Biochemist: The target is an 8-oxo-dGTP diphosphatase from Pseudonocardiaceae: MHLAEMADLARQDAADGVEQQIVAALVDVDGRVLLLRRCAGDSRGGEWEFPGGKVDPGEDLNTALHREVREETGLRITGIADYLGSFDYTTASGRFNRQHTWSVRVEPVGEVRLTEHDAHTWVAKADEVPLSPDLAAILEKHLGPVL

The starting design is a 73-residue minibinder: LERLRRALRRMSDEEVERLYHAVARESRRLFREKAPAAEQNAVRAILAVVAEEYRFRRMEAYYRRVPGMRYRQ

Predicted structure:
């Protein structure tokens, strides 16, 4: 269980002045990773990302990770494998966010049910869809470099 | 803020990166120190504009390495 490591990350986030923690799940099934496409009407519409989202007030990182994956995809995390690191970004409103990403295992087999995104795909390489440099780096860390 | 956007477009990638990190550090300091909301919001407005340009530069540099893929502005 990664709870102690996640608690340490949360303490560091507070010390660093992080205004919003984001959790994200790299869902790998047989060497292919799930990506979701942002709705066309949303900020950065059409960009691809990992399942994930904002940590709610008072919510720990583990709970947020399980909740967001279930809410956005209908998939249930059955295990957390590796911590794939973090990156910081600034929102359109100028707020300081930090995303943490873990590789995860999921159940049930086969069916993704979207609630907040307009498409999904399974990729074996980071260059199959448009990704930000930060997300591409995480994906390459897990799958291996494209070039 | 539109003048800031135009000025940013003339800056080098390295200058934009430096400016982004400097403004981001100031915004984080004000947040940690619980500075008055007006002061925080003034810096956030500047940061949002600088961050937009910085993100664009990073996306552009990345997609130069991936032939045939287009980023979105």
């Amino acid at each position: 269980m990664h709870l102690a490591e996640m608690a340490d990350l949360a303490r560091q986030d507070a010390a660093d002045g992080v205004e919003q923690q984001i959790v994200a799940a790299l869902v790998d099934v047989d060497g292919r990773v799930l990506l979701l496409r942002r709705c066309a009407g949303d900020s950065r519409g059409g960009e691809w990302e990992f399942p994930g989202g904002k940590v709610d007030p008072g919510e720990d990182l583990n709970t947020a990770l399980h909740r967001e994956v279930r809410e956005e995809t209908g998939l249930r995390i059955t295990g957390i494998a590796d911590y794939l690191g973090s990156f910081d970004y600034t929102t359109a409103s100028g707020r300081f966010n930090r995303q943490h990403t873990w590789s995860v295992r999921v159940e049930p087999v086969g069916e993704v049910r979207l609630t907040e995104h307009d498409a999904h795909t399974w990729v074996a390489k980071a260059d199959e869809v448009p990704l930000s440099p930060d997300l591409a780096a995480i994906l390459e860390k897990h799958l291996g470099p494209v070039l | 803020l539109e003048r800031l956007r135009r000025a940013l477009r003339r800056m080098s990638d390295e200058e934009v990166e430096r400016l982004y990190h400097a403004v981001a550090r100031e915004s984080r300091r004000l947040f940690r120190e619980k500075a008055p909301a007006a002061e925080q919001n003034a810096v956030r407005a500047i940061l949002a504009v600088v961050a937009e340009e910085y993100r664009f530069r990073r996306m552009e540099a990345y997609y130069r390495r991936v032939p045939g893929m287009r980023y979105r502005q």

How does it sit?

Structural biologist: All structures and binding outcomes here are computed, not measured. The binder's second helix lies against target Gly17, Glu19, Thr90 and Phe96. Its third helix runs from target Glu19 past Thr90 to the stretch from Pro130 to Ala136, and a trailing loop reaches target Asp127. Each design mutates the parent sequence, the best binder so far.

Biochemist: What happens with Ala48Arg, Val66Ile and Arg70Met?

Structural biologist: The design is predicted to bind more weakly. All three positions only grazed the target, and the variant has no reliable placement. Arginine may crowd target Ala92 to Gly94, but its effect isn't isolated.

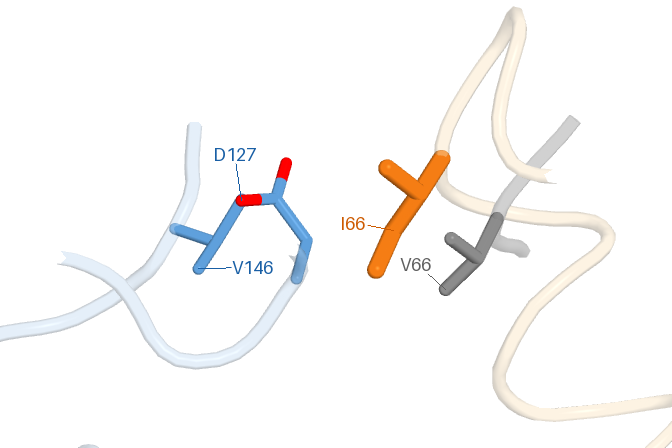
Val66Ile near target Asp127 and Val146, with the old side chain gray, the new one orange and target residues blue. The close-ups each come from a single predicted structure, whose polar contacts are dashed; a bond that most other predictions lack is treated as absent in the text.

Biochemist: And Arg44His, Leu47Thr and Arg58Ile?

Structural biologist: The calculation strongly disfavors them. Binder Arg44 and Arg58 formed salt bridges with target Glu19 and Asp134, while binder Leu47 rested on target Thr90. Removing both positive charges may explain why no dependable complex emerges.

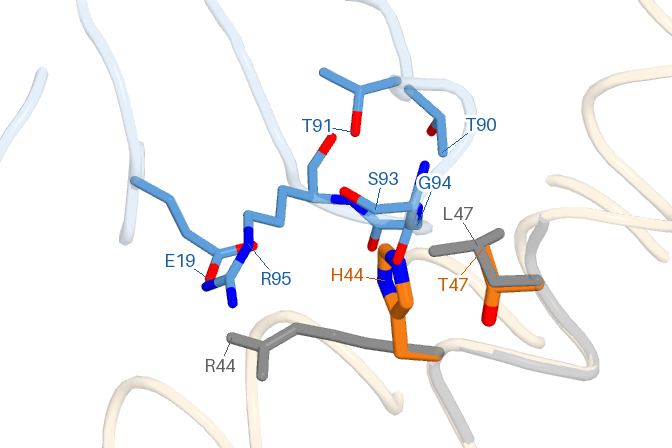
Arg44His and Leu47Thr overlaid on the parent pose, near target Glu19, Thr90 and Arg95.

Biochemist: How about Tyr20Phe, Arg44Tyr and Arg72Tyr?

Structural biologist: That design is much less likely to bind, by the model. Its pose is uncertain. Phenylalanine lacks the hydroxyl for binder Tyr20's hydrogen bond to target Thr90, and tyrosine cannot balance target Glu19's charge. Binder Arg72 had no stable contact.

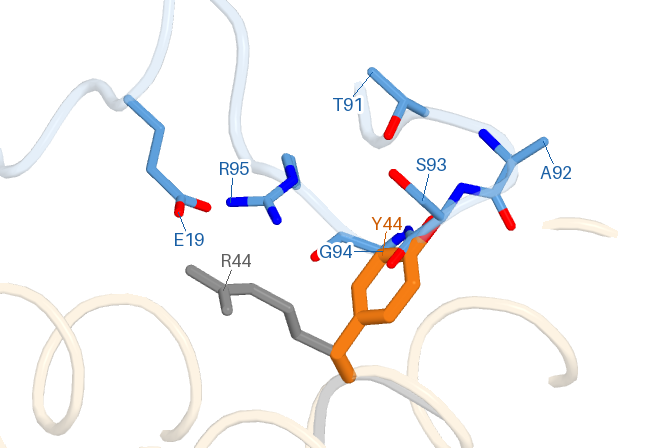
Arg44Tyr overlaid on the parent pose, near target Glu19, Gly94 and Arg95.

Biochemist: Ala51Glu alone?

Structural biologist: It is predicted to bind far more weakly. The alanine's methyl sat against target Thr90, and with glutamate the binder finds no convincing position. I infer that this spot is too tight for a longer, charged side chain.

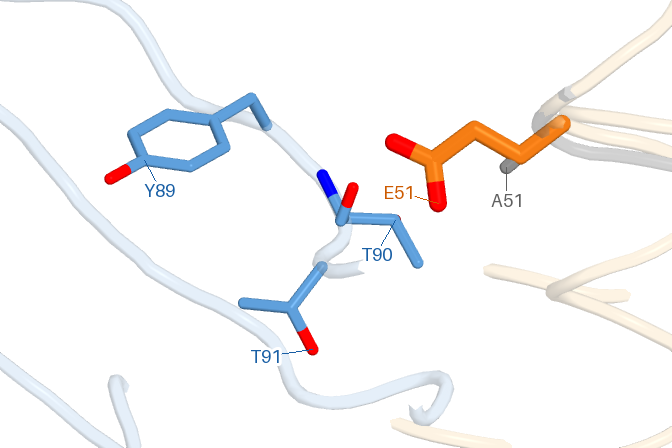
Ala51Glu overlaid on the parent pose, near target Tyr89, Thr90 and Thr91.

Biochemist: What about Tyr20Asp, Phe31His and Arg32Phe?

Structural biologist: These are heavily disfavored by the calculation. Binder Phe31 covered target Gly17 and Glu19, and binder Arg32 also met that glycine. Histidine is more polar than phenylalanine, and aspartate probably falls short of target Thr90. With the placement unclear, I can't separate those effects.

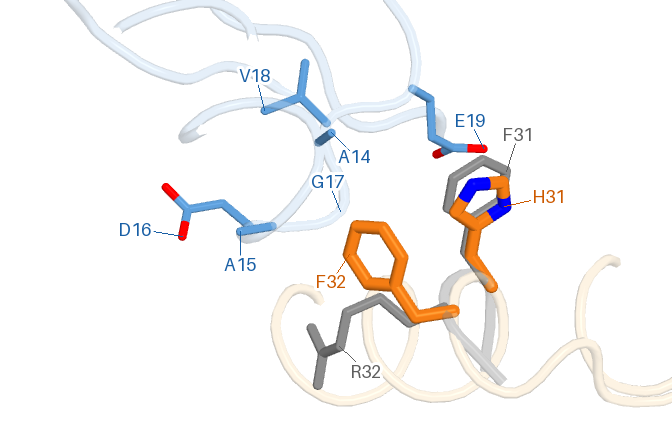
Phe31His and Arg32Phe overlaid on the parent pose, beside target Ala14 through Glu19.

Biochemist: Arg55Tyr, Arg58Lys and Val66Lys?

Structural biologist: By the model, binding is much less likely. Binder Arg55 paired with target Glu47, though close to the like-charged target Arg44. Lysine at 58 keeps the charge but may not reproduce arginine's two-pronged grip on target Asp134. No trustworthy pose remains to check that.

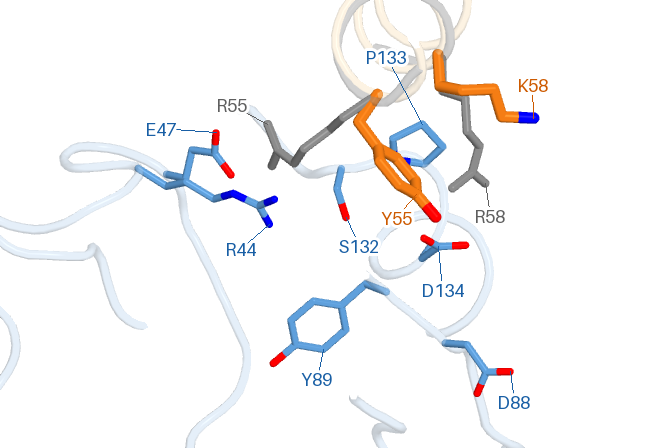
Arg55Tyr and Arg58Lys overlaid on the parent pose, near target Arg44, Glu47 and Asp134.

Biochemist: Suppose Arg44His comes with Tyr63Trp and Arg65Phe.

Structural biologist: Predicted binding is far weaker, with no settled pose. Histidine probably forfeits the bridge to target Glu19. Tryptophan lacks the hydroxyl of binder Tyr63, which lay on target Pro130 and hydrogen-bonded to the backbone of target Leu131. Binder Arg65 had no lasting contact.

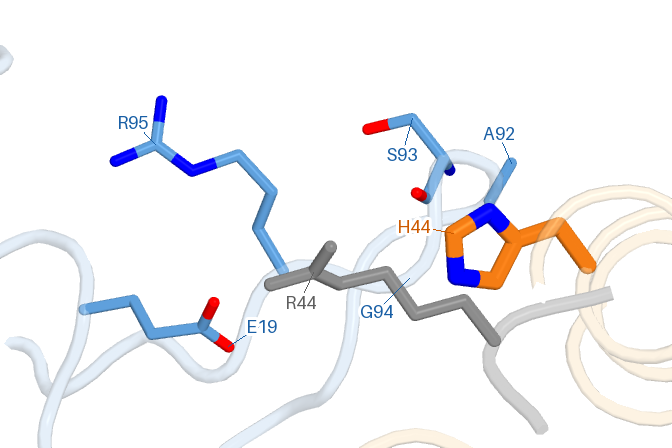
Arg44His near target Glu19, Gly94 and Arg95.

Biochemist: Ala51Met, Tyr62Lys and Tyr63Glu?

Structural biologist: The calculation disfavors this set by a wide margin and cannot place it reliably. The tyrosines covered target Pro130, Pro133 and Ala136, a nonpolar surface that suits rings better than charges. Methionine may also crowd target Thr90.

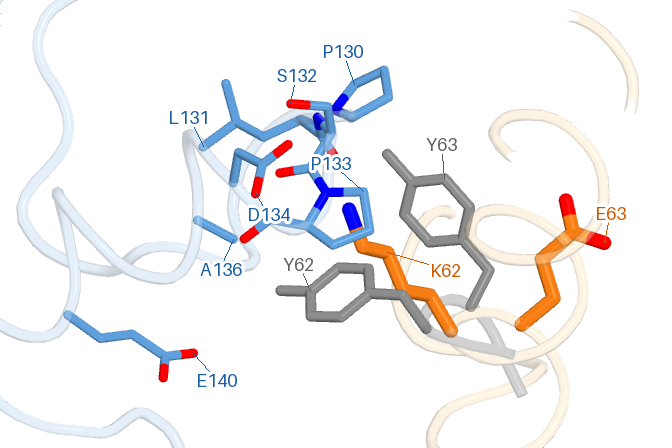
Tyr62Lys and Tyr63Glu overlaid on the parent pose, near target Pro130, Pro133 and Ala136.

Biochemist: What does Ala7Leu do?

Structural biologist: Predicted binding is essentially unchanged. Neither residue at this first-helix position holds a contact with the target, and the mutation isn't kept.

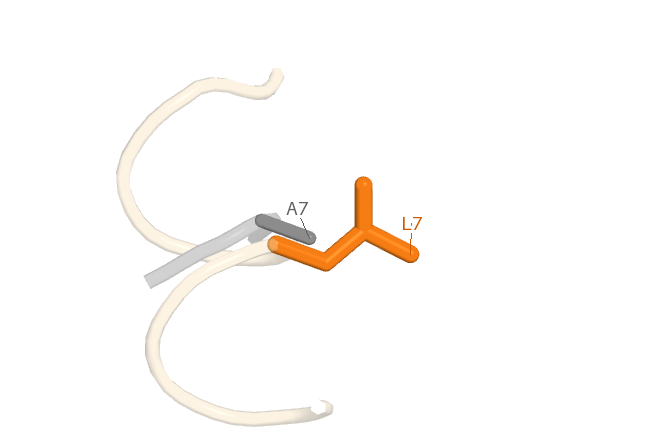
Ala7Leu, with no target residue close enough to draw.

Biochemist: And Arg58Leu?

Structural biologist: It is less likely to bind, by the model. Arginine leaned on target Pro133 and bridged to target Asp134, whereas leucine only brushes the proline. This single mutation suggests that the salt bridge matters.

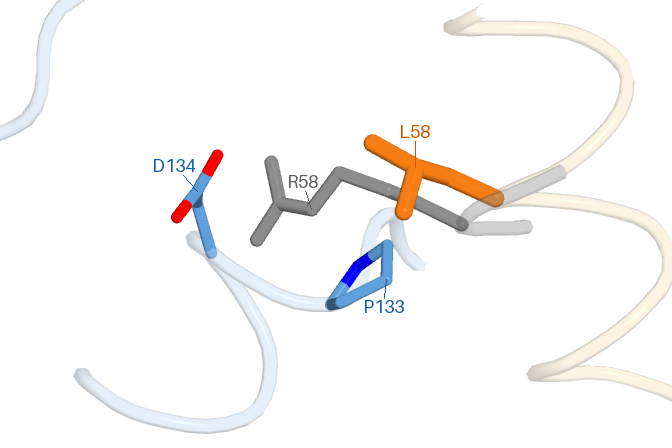
Arg58Leu near target Pro133 and Asp134.

Biochemist: Arg28Lys, Arg32Ser and Arg44Leu?

Structural biologist: The design is predicted to bind much more weakly. Shorter side chains may loosen binder Arg28's contact with target Phe96 and binder Arg32's with target Gly17, and leucine cannot bridge to target Glu19. Its placement is doubtful, and the starting design is still the parent sequence.

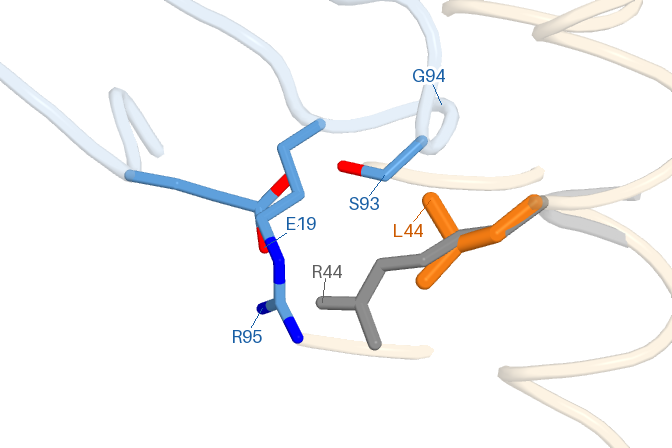
Arg44Leu overlaid on the parent pose, near target Glu19, Gly94 and Arg95.

Biochemist: How does Pro67Phe fare?

Structural biologist: The calculation strongly favors it, so it enters the parent sequence. Proline made no steady contact, but phenylalanine lies against target Asp127, Val129 and Pro130, plausibly burying nonpolar surface. Binder Tyr62 gains contact with target Ser132, and binder Tyr71 hydrogen-bonds to target Glu47. Binder Met59 and Met69 let go of target Pro133 and Asp127, respectively.

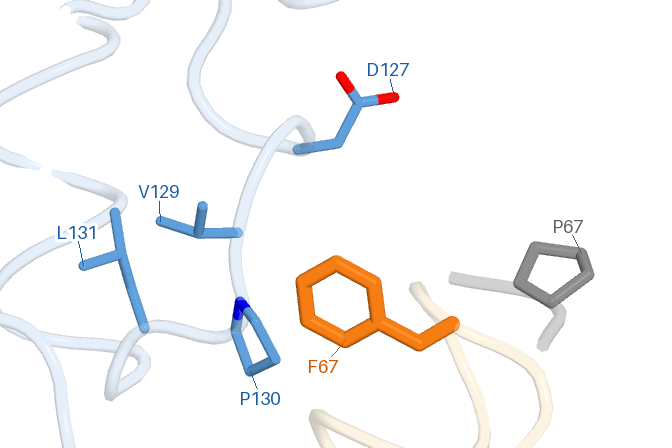
Pro67Phe near target Asp127, Val129 and Pro130.

Biochemist: Now Tyr20Ala, Ala51Leu and Arg58Ser?

Structural biologist: They make binding far less likely, by the model, and leave the pose unresolved. The side chains that bonded to target Thr90 and Asp134 are gone. Leucine at 51 may be too bulky, consistent with glutamate and methionine there.

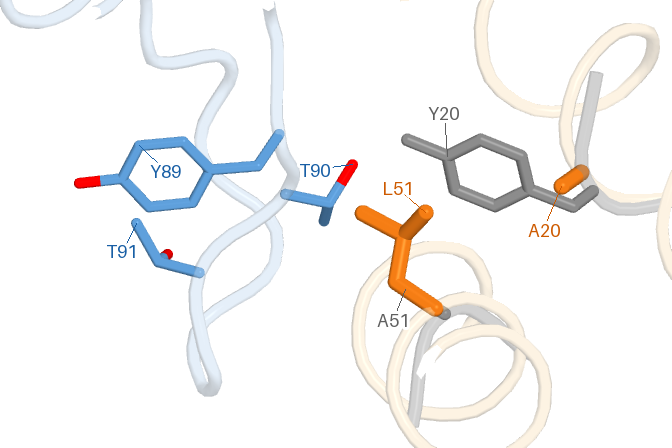
Tyr20Ala and Ala51Leu overlaid on the parent pose, near target Tyr89, Thr90 and Thr91.

Biochemist: Ala37Glu, Arg55Gln and Met69Arg?

Structural biologist: This design is predicted to bind more tightly and becomes the parent sequence. Binder Gln55 trades the bridge to target Glu47 for a hydrogen bond to target Thr90's backbone, perhaps also relieving repulsion from target Arg44. Binder Glu37 skims target Arg95, while binder Arg69 has no stable contact. Binder Ala24, Arg28 and Phe31 gain target Phe96, Gly17 and Val18, respectively, while binder Tyr62 and Phe67 lose target Ser132 and Val129. No mutation can take sole credit.

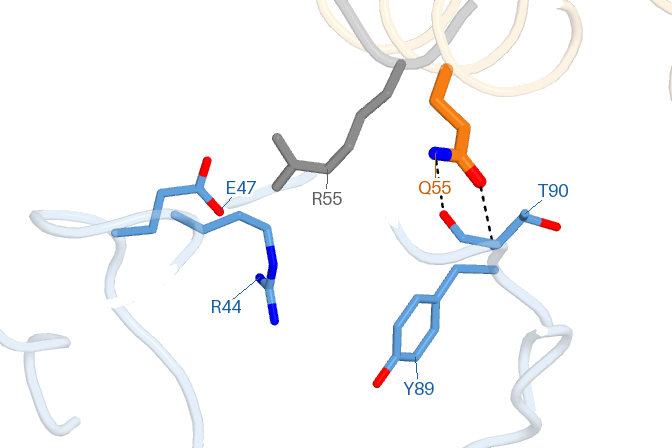
Arg55Gln near target Arg44, Glu47 and Thr90.

Biochemist: What of Ala24Ser, Leu30Ala and Phe56Lys?

Structural biologist: The calculation is about neutral, so the parent sequence stays. Serine meets target Phe96 more lightly than alanine did, and positions 30 and 56 remain off the interface. Binder Arg44 and Tyr63 ease away from target Arg95 and Pro130, apparently at little cost.

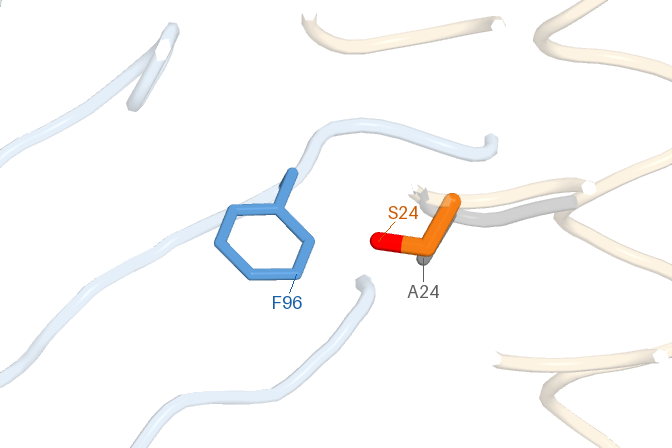
Ala24Ser beside target Phe96.

Biochemist: Asn41Asp, Glu60Asp and Arg70Pro?

Structural biologist: The design is more likely to bind, by the model, and all three carry forward. None of these positions holds a target contact before or after. Binder Tyr62 and Phe67 regain target Ser132 and Val129, and binder Arg58 slips off target Pro133. The contacts don't reveal how the mutations help.

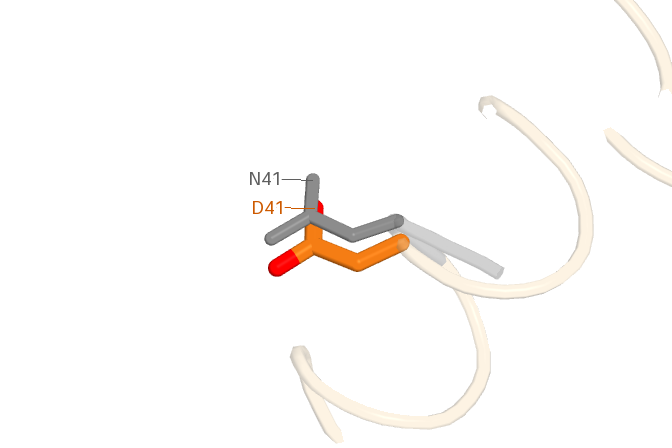
Asn41Asp, with no target residue close enough to draw.

Biochemist: And Arg28Asn, Phe31Met and Arg32Glu?

Structural biologist: They are sharply disfavored by the calculation, with no credible pose. Binder Arg28 hydrogen-bonded to target Asp16's backbone and touched target Gly17 and Phe96, probably beyond asparagine's reach. Methionine lacks the flat ring that covered target Gly17 to Glu19, and glutamate at 32 may repel target Asp16.

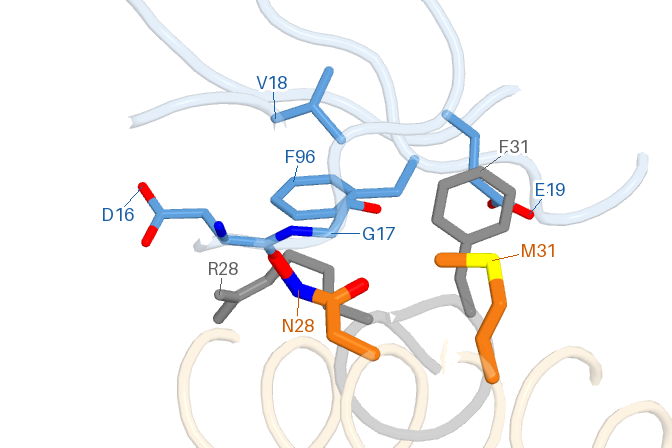
Arg28Asn and Phe31Met near target Asp16, Gly17, Val18, Glu19 and Phe96.

Biochemist: Which design is best overall?

Structural biologist: The one carrying Ala37Glu, Asn41Asp, Arg55Gln, Glu60Asp, Pro67Phe, Met69Arg and Arg70Pro. It is predicted to bind far more tightly than the start, with a confidently modelled interface.

Its sequence is: LERLRRALRRMSDEEVERLYHAVARESRRLFREKAPEAEQDAVRAILAVVAEEYQFRRMDAYYRRVFGRPYRQ

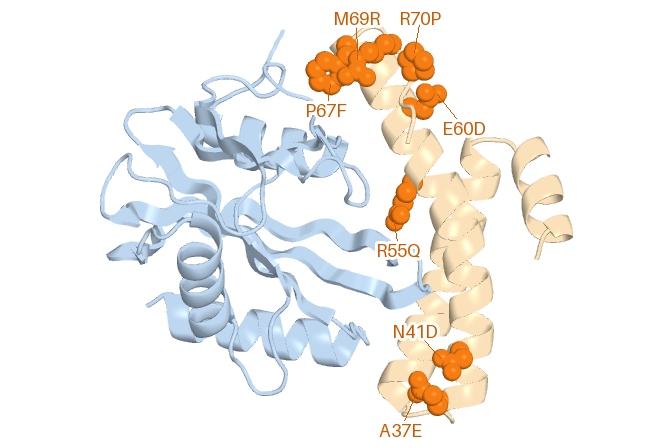
The final complex, with the target pale blue, the binder pale orange and side chains that differ from the start as orange spheres.

Biochemist: So what does this target want from a binder?

Structural biologist: From single mutations, the predictions favor phenylalanine at binder position 67 over target Val129 and Pro130, arginine at 58 for target Asp134, and alanine at 51 against target Thr90.

Less certainly, since these changed only in groups, they favor binder Arg44 facing target Glu19, binder Arg28 and Phe31 along target Asp16 to Glu19, and binder Tyr62 and Tyr63 over the target's prolines. Around target Thr90, they favor binder Tyr20 and a neutral Gln55 for hydrogen bonds, with Leu47 for nonpolar contact.

They disfavor bulk or charge at binder position 51, removing the arginines at 44 and 58, and putting charges in place of the rings at 62 and 63.